# A nanobody against a Verrucomicrobiota DUF2188 domain-containing protein

Target sequence: MTTLIEIRPHRGGWQCYEGKGVAPYFIEADAKGSAIDYATNRMKGRTGEIRVYDAAGAIERTIAFDGCR

Starting nanobody: QVQLVETGGGLVQAGGSLRLSCAASGRTISNYDMAWFRQAPGTEREFVALINIGGKTWYADSVKGRFVISRDNDKNMAYLQMNSLKSEDTAIYYCGATPNYTDDDEDEDDEDAYWGQGTQVTVSS

Predicted starting complex, target first:
Amino acid sequence: MTTLIEIRPHRGGWQCYEGKGVAPYFIEADAKGSAIDYATNRMKGRTGEIRVYDAAGAIERTIAFDGCR
Amino acid sequence: QVQLVETGGGLVQAGGSLRLSCAASGRTISNYDMAWFRQAPGTEREFVALINIGGKTWYADSVKGRFVISRDNDKNMAYLQMNSLKSEDTAIYYCGATPNYTDDDEDEDDEDAYWGQGTQVTVSS
């Protein structure tokens, strides 16, 4: 099973999305960084990717994980 | 499966403190990220705080510096210490758990987040 975490701009902040997982939301000065930090920690030891989207809904960045710690 | 039960809610004056508890059963929480969300009437459920399996924490900006999430894996508990409470903190608070496992986890169907029934926190001015 591969894990997908999407990070999207939402109402001036950054929202994480993961299937049926919890969905943290950050609005602080480095909200995008906080969202990526959360998602990166969640991907440790997993195979999958983090997709970071821009305001237009396009993928700005993809961070791939191959299950290595 | 994981069952979650929140306790510790109640009525408190602004500036006061409450400590919420989340008792888990069914599975140990050691492989679960634990979170608190809240929902006030007429709003969508709002993220409050999360603590991962390694003890690292993340907070919503609105509660940072006032709330502290913690966990006790031996007791299968998560907690939310709420200080300097404001009227805008009034909501039903939900404990959530989501698996945080590695590729070695063979249960691909355990993708679910688990939620408690919620506990009411009311902050009077």
């Amino acid at each position: 099973m591969t894990t997908l975490i999407e990070i999207r701009p939402h109402r001036g902040g950054w929202q994480c999305y993961e299937g049926k997982g919890v969905a943290p939301y950050f609005i602080e000065a480095d909200a995008k960084g906080s969202a990526i930090d959360y998602a990166t920690n969640r991907m440790k030891g997993r195979t999958g990717e983090i997709r970071v989207y821009d305001a237009a809904g396009a993928i700005e960045r993809t961070i791939a994980f191959d299950g290595c710690r | 499966q994981v069952q979650l039960v929140e306790t510790g809610g109640g009525l408190v004056q602004a500036g006061g403190s409450l400590r919420l508890s989340c008792a888990a059963s069914g599975r140990t929480i050691s492989n679960y990220d634990m979170a608190w969300f809240r929902q006030a009437p007429g709003t969508e459920r709002e993220f409050v705080a999360l603590i991962n399996i390694g003890g690292k924490t993340w907070y919503a900006d609105s509660v940072k510096g006032r709330f502290v999430i913690s966990r006790d894996n031996d007791k299968n508990m998560a907690y939310l210490q709420m200080n300097s409470l404001k009227s805008e903190d009034t909501a039903i608070y939900y404990c959530g758990a989501t698996p945080n496992y590695t590729d070695d986890d063979e249960d691909e169907d355990d993708e679910d987040a688990y939620w408690g029934q919620g506990t009411q926190v009311t902050v009077s001015s």

Residues are numbered sequentially along each chain, not by an antibody scheme. Every structure and outcome described here was computed, not measured.

The site covered a target helix carrying D37, Y38, N41 and R42, the loop from K20 to E28, and the stretch from G45 to T47. At the helix, binder D33 and K56 formed salt bridges with target R42 and D37, respectively, while binder L50 and W58 rested against target Y38. The binder's framework residues F37 and F47 covered target V22, P24 and Y25, and CDR3 ran along target G45 to T47.

Each trial was compared with the best design so far, called the parent.

## CDR1, CDR3 and the target's basic residues

Trial 1 made D33->W in CDR1, and predicted binding was much weaker. The aspartate had paired with target R42, whereas the variant could not be placed on the target with confidence. Tryptophan removed the negative charge and added a bulky ring, and either could have been responsible. The edit was dropped.

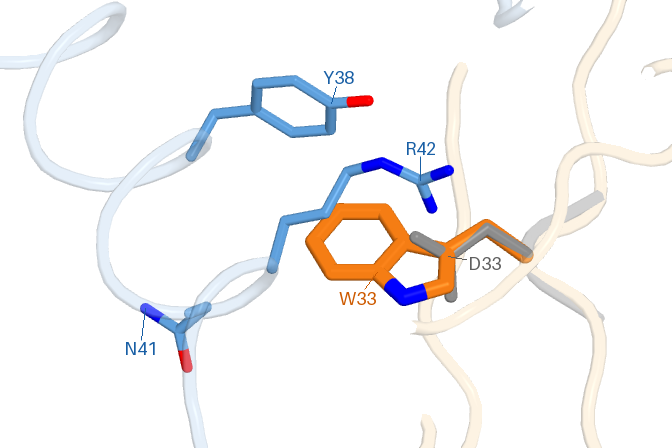
D33->W laid onto the parent's pose, with the old side chain in gray, the new one in orange, and target Y38, N41 and R42 in blue. Here and below, any dashes link polar atoms that lie close in one sampled model; the description keeps to bonds found in a majority of the models.

In trial 2, N100->S in CDR3 left predicted binding about the same, and the parent stayed. Asparagine had hydrogen-bonded to target R46, and serine kept a link to that residue through a backbone hydrogen bond. Binder Y101 lost its bond to target R46, and binder T102 and D103 lost contacts with target G45. The contacts did not explain why these losses cost so little.

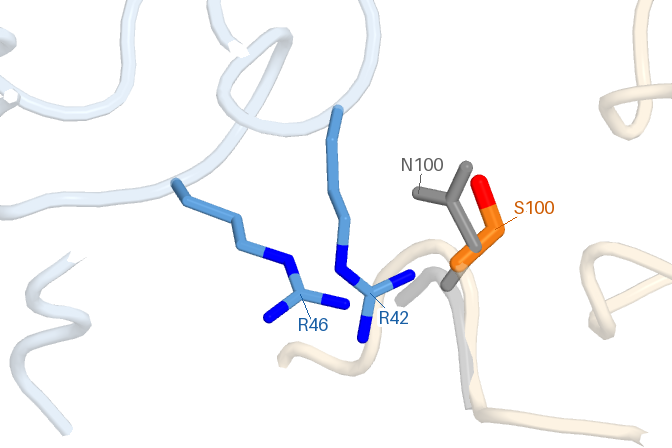
N100->S with target R42 and R46.

Trial 3 introduced E111->D in CDR3, and the predicted effect was positive. Glutamate had only grazed target M1 and K20, and aspartate grazed K20 alone. Elsewhere, binder A35 came to rest against target V22. Keeping the charge on a shorter side chain may have helped the loop settle, although position 111 gained no contact that would account for the result. This variant became the parent.

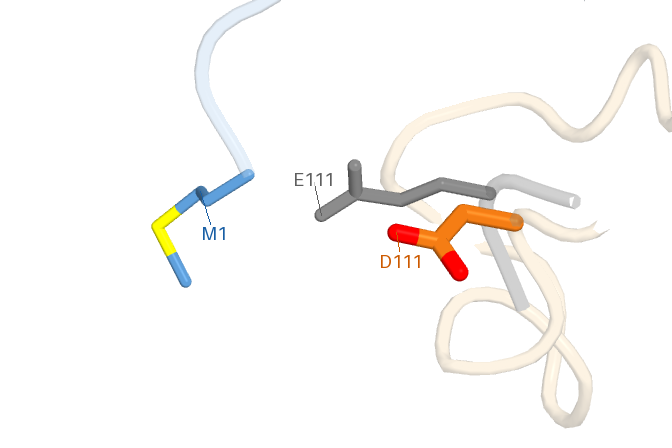
E111->D with target M1.

## The helix face and target K20

Trial 4 combined D33->V/W58->Y, with a strongly negative predicted effect. In the parent, binder D33 had paired with target R42, while W58 in CDR2 lay against target F26, D37, Y38 and N41 and hydrogen-bonded to D37. The variant had no reliable placement. Valine cannot form a salt bridge and tyrosine offers less ring surface than tryptophan, but their effects could not be separated. Neither was kept.

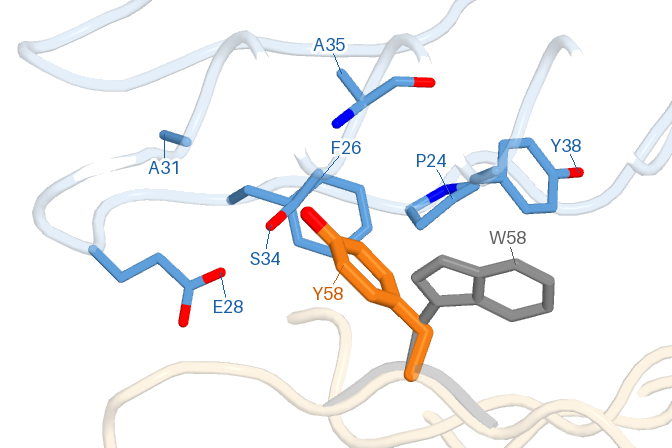
W58->Y laid onto the parent's pose, with target residues including F26, S34 and Y38.

With D112->W in CDR3, trial 5 gave weaker predicted binding and was set aside. A salt bridge to target K20 gave way to simple packing against that lysine. Binder A35 also left target V22, and binder N100 lost its hydrogen bond to target R46. An indole can lie along a lysine's carbon chain, but here that seemed a poor substitute for an opposite charge.

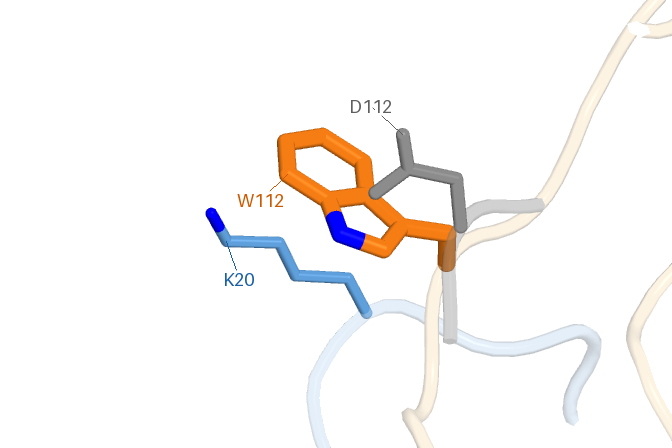
D112->W with target K20.

Trial 6 tested D33->Y, and predicted binding fell far below the parent's. No dependable pose emerged to show anything replacing the salt bridge with target R42. Tyrosine can form hydrogen bonds, but it is large and neutral. Since tryptophan and the much smaller valine also lacked the charge, its loss was the simplest shared explanation. The parent kept D33.

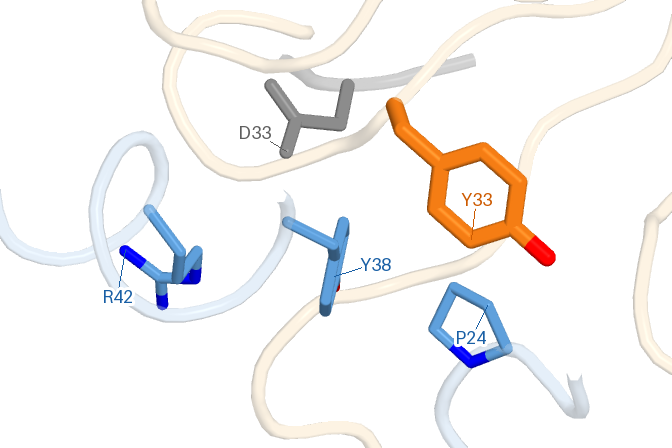
D33->Y with target P24, Y38 and R42.

For N52->E in CDR2, trial 7, the predicted effect was strongly negative, and the edit was discarded. Asparagine had made only glancing contact with target N41, yet the variant could not be docked confidently. So light a contact did not explain so large a loss. One possibility was that a longer, charged side chain fitted poorly this close to the helix.

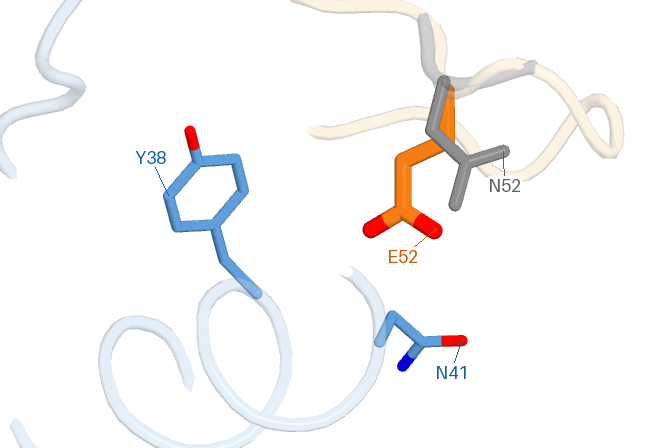
N52->E laid onto the parent's pose, with target Y38 and N41.

Trial 8 paired D33->P/W58->F and made predicted binding much weaker. The parent's salt bridge to target R42 and its tryptophan contacts around target Y38 gave way to an uncertain pose. Proline lacks the charge and constrains the backbone, while phenylalanine has no side-chain donor for target D37. Either edit might have been enough, and both were dropped.

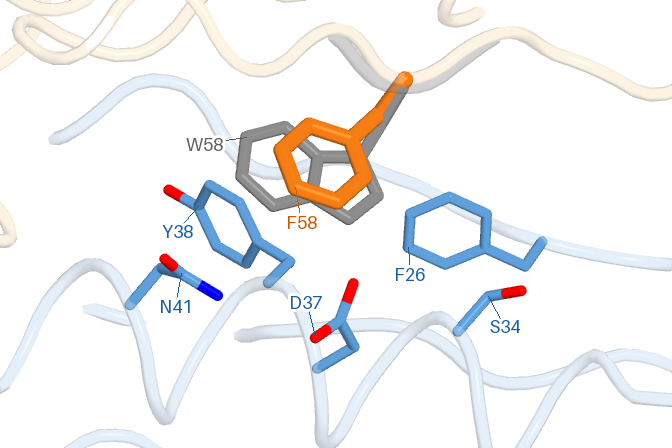
W58->F laid onto the parent's pose, with target F26, S34, D37, Y38 and N41.

## CDR3 and its CDR2 neighbours

Trial 9, Y101->F in CDR3, had an essentially neutral predicted effect and did not replace the parent. Both residues made a backbone hydrogen bond with target R46. That bond did not need the tyrosine hydroxyl, which probably explained why its removal was tolerated.

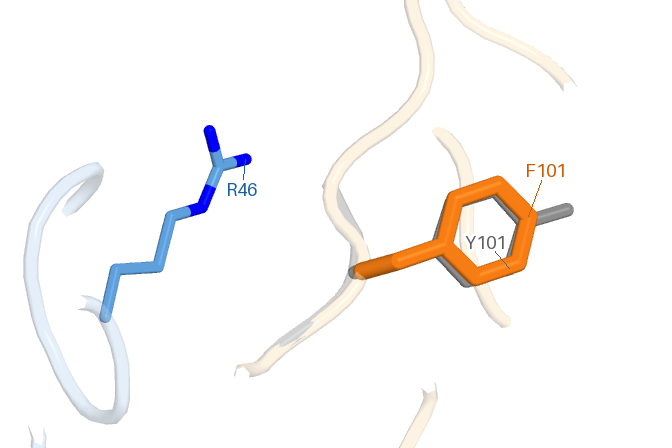
Y101->F with target R46.

In trial 10, Y59->F/T98->V weakened predicted binding, so the parent stood. In CDR2, position 59 lost its faint contact with target F26. In CDR3, threonine had sat against target V22, whereas valine only brushed target R42. Binder A35 and W115 also came away from target V22. Each edit removed a hydroxyl, and the looser fit around V22 may have caused the decline, but neither edit was tested alone.

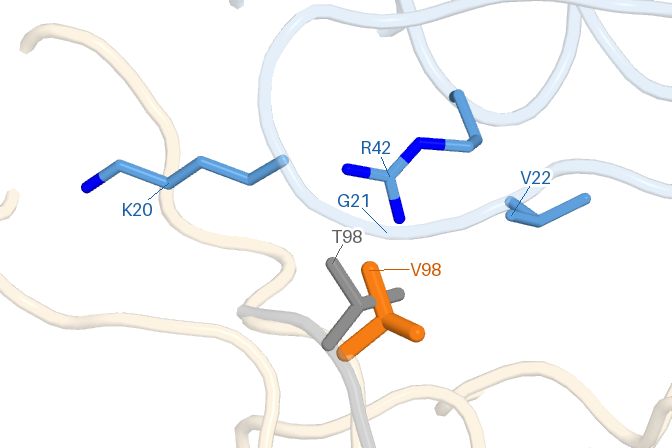
T98->V with target K20, G21, V22 and R42.

Trial 11 made D112->A, and the predicted effect was negative. The aspartate's salt bridge with target K20 shrank to a marginal contact, and new packing of binder F37 against target A23 did not compensate. Both a small and a large neutral residue had now fared worse here, which pointed to charge more than size. D112 was retained.

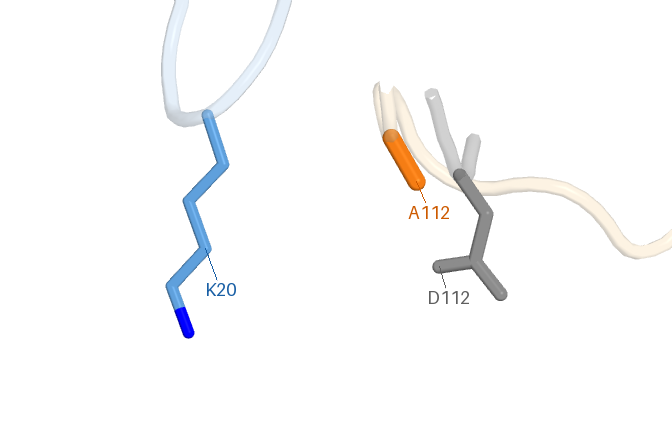
D112->A with target K20.

After A97->V at the base of CDR3 in trial 12, predicted binding was far weaker. Alanine had scarcely reached target V22, and valine made no consistent target contact. Further along the loop, binder N100, Y101 and D103 all lost contacts with target R46. The extra bulk may have shifted the loop from its base, so that the damage appeared at a distance. The edit was rejected.

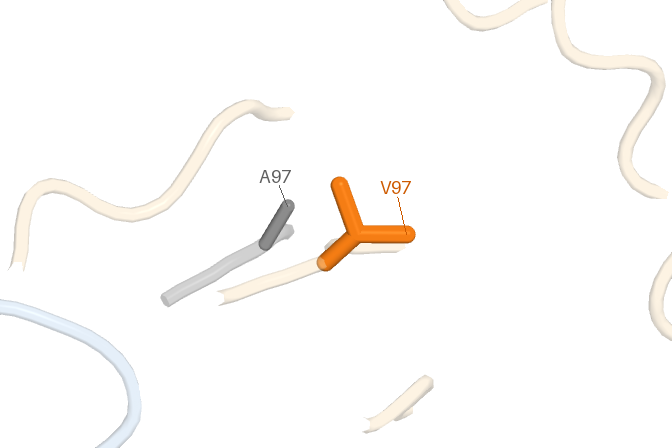
A97->V, with no target residue near enough to be drawn.

Trial 13 tried N100->V, with a large negative predicted effect that left the parent in place. The hydrogen bond to target R46 disappeared, and valine only skimmed target R42. Binder T102 left target G45, although binder F47 gained contact with target F26. Serine had been tolerated despite its own lost contacts, so this position may need a polar side chain, or one that does not branch next to the backbone.

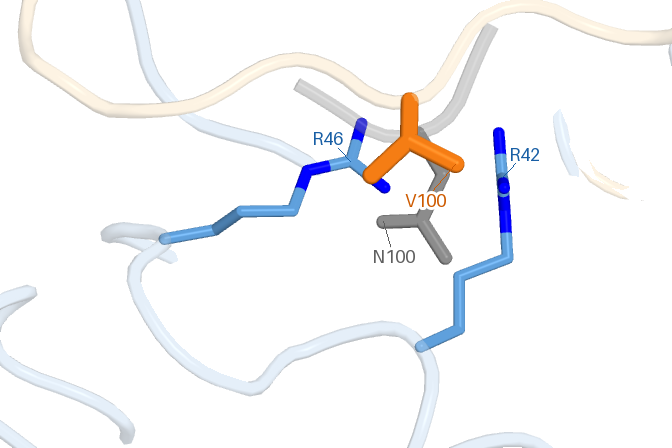
N100->V with target R42 and R46.

Trial 14 combined N52->R/Y101->Q, and predicted binding weakened sharply. The parent had lightly touched target N41 through N52 and made a backbone bond to target R46 through Y101; the variant had no trustworthy pose. Arginine, like glutamate earlier, put a long, charged side chain at position 52. However, losing the aromatic ring at 101 could also have mattered. Neither edit went forward.

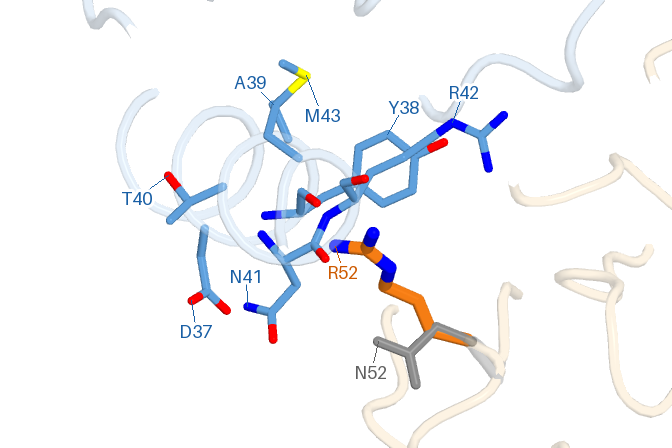
N52->R laid onto the parent's pose, with target residues D37 through M43.

## Around target V22 and Y38

In trial 15, A113->D in CDR3 gave stronger predicted binding. Alanine had simply rested on target G21. Aspartate lay against target K20 and V22 and hydrogen-bonded to the backbone of target G21 and V22. Binder W115 gained contact with target G21, while binder A35 lost its contact with target V22. A carboxylate can accept hydrogen bonds from a loop's exposed backbone amides, which a methyl group cannot, and this probably drove the gain. The variant became the parent.

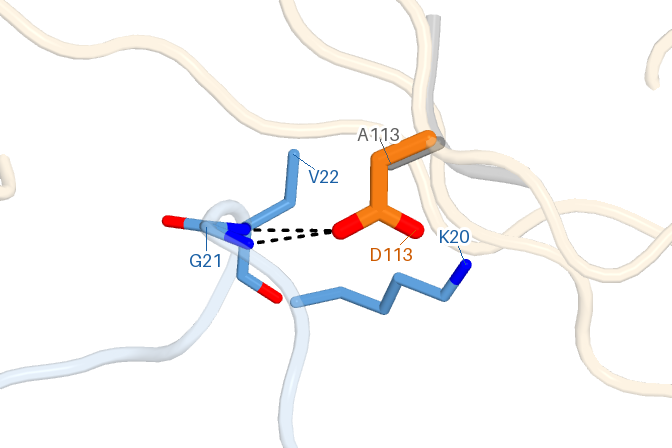
A113->D with target K20, G21 and V22.

Trial 16 introduced I53->V/T98->K, and the predicted effect was positive. Position 53 in CDR2 had no persistent target contact before or after. Threonine at 98 had touched target V22 and hydrogen-bonded to target R42. Lysine instead lay against target E18, V22 and R42 and hydrogen-bonded to the backbone of E18 and V22. Its long carbon chain plausibly supplied packing while carrying the amine to backbone carbonyls. The contacts made K98 the likelier contributor, but the edits were not separated, and both were carried forward.

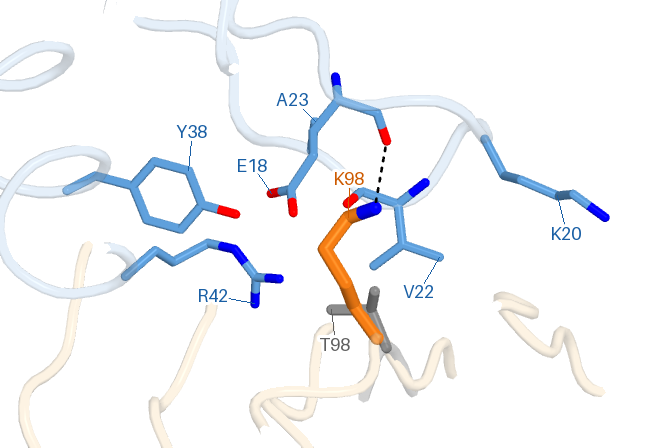
T98->K with target E18, K20, V22, A23, Y38 and R42.

With L50->I/W58->K in CDR2, trial 17 produced much weaker predicted binding. Both original residues had pressed against target Y38, and binder W58 had also reached target F26, D37 and N41. No convincing pose was found for the variant. Lysine lacks the tryptophan's broad, flat surface, and isoleucine branches closer to the backbone than leucine, so either could have spoiled the fit. The pair was dropped.

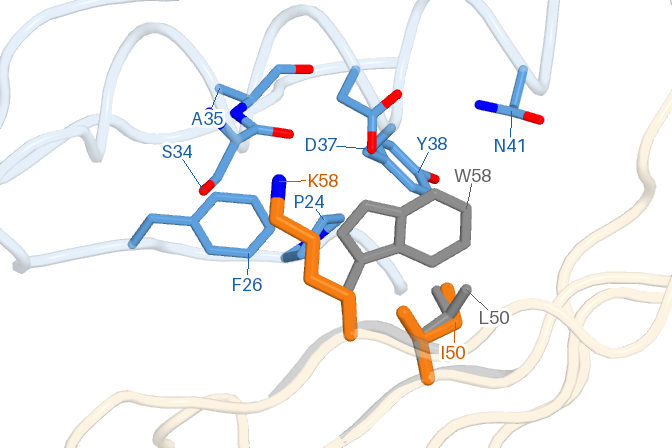
L50->I/W58->K laid onto the parent's pose, with target residues including F26, D37, Y38 and N41.

## The whole interface

The best design came from trial 16 and carried I53->V/T98->K/E111->D/A113->D. Its predicted binding was much stronger than the starting design's, and its interface was modelled with moderate confidence.

Final nanobody: QVQLVETGGGLVQAGGSLRLSCAASGRTISNYDMAWFRQAPGTEREFVALINVGGKTWYADSVKGRFVISRDNDKNMAYLQMNSLKSEDTAIYYCGAKPNYTDDDEDEDDDDDYWGQGTQVTVSS

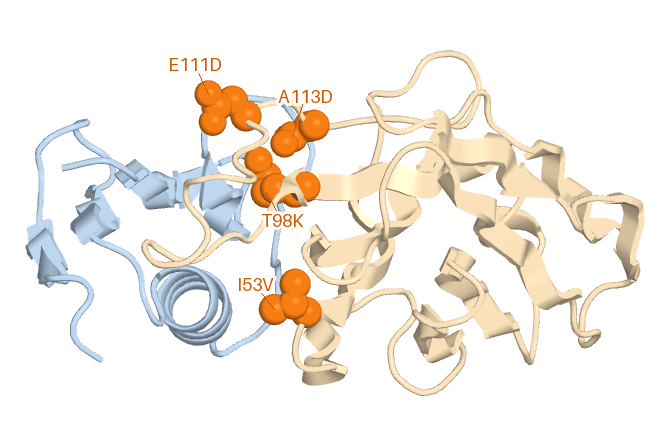
The final complex, with the target in pale blue, the binder in pale orange, and side chains that differ from the start as orange spheres.

At the target helix, the predictions favored keeping binder D33 opposite target R42, along with L50 and W58 against target Y38, although those two were only changed alongside other edits. Binder F37 and F47 supplied aromatic packing, and binder E44, K56 and K64 paired with target R11, D37 and E28, respectively; none of these was varied.

From target E18 to V22, the predictions favored binder side chains able to bond to the backbone: aspartate at 113 and, with V53 alongside, lysine at 98. They also preferred aspartate at binder 111 and 112, though the salt bridge from D112 to target K20 was not among the final design's main contacts. Along target G45 to T47, backbone hydrogen bonds carried much of the contact, with asparagine or serine tolerated at binder 100 and tyrosine or phenylalanine at 101.

The predictions argued against neutral replacements for binder D33 or D112, long charged residues at 52, and valine at 97 or 100. Positions 52 and 97 hardly touched the target, yet a single edit at either carried a large predicted cost.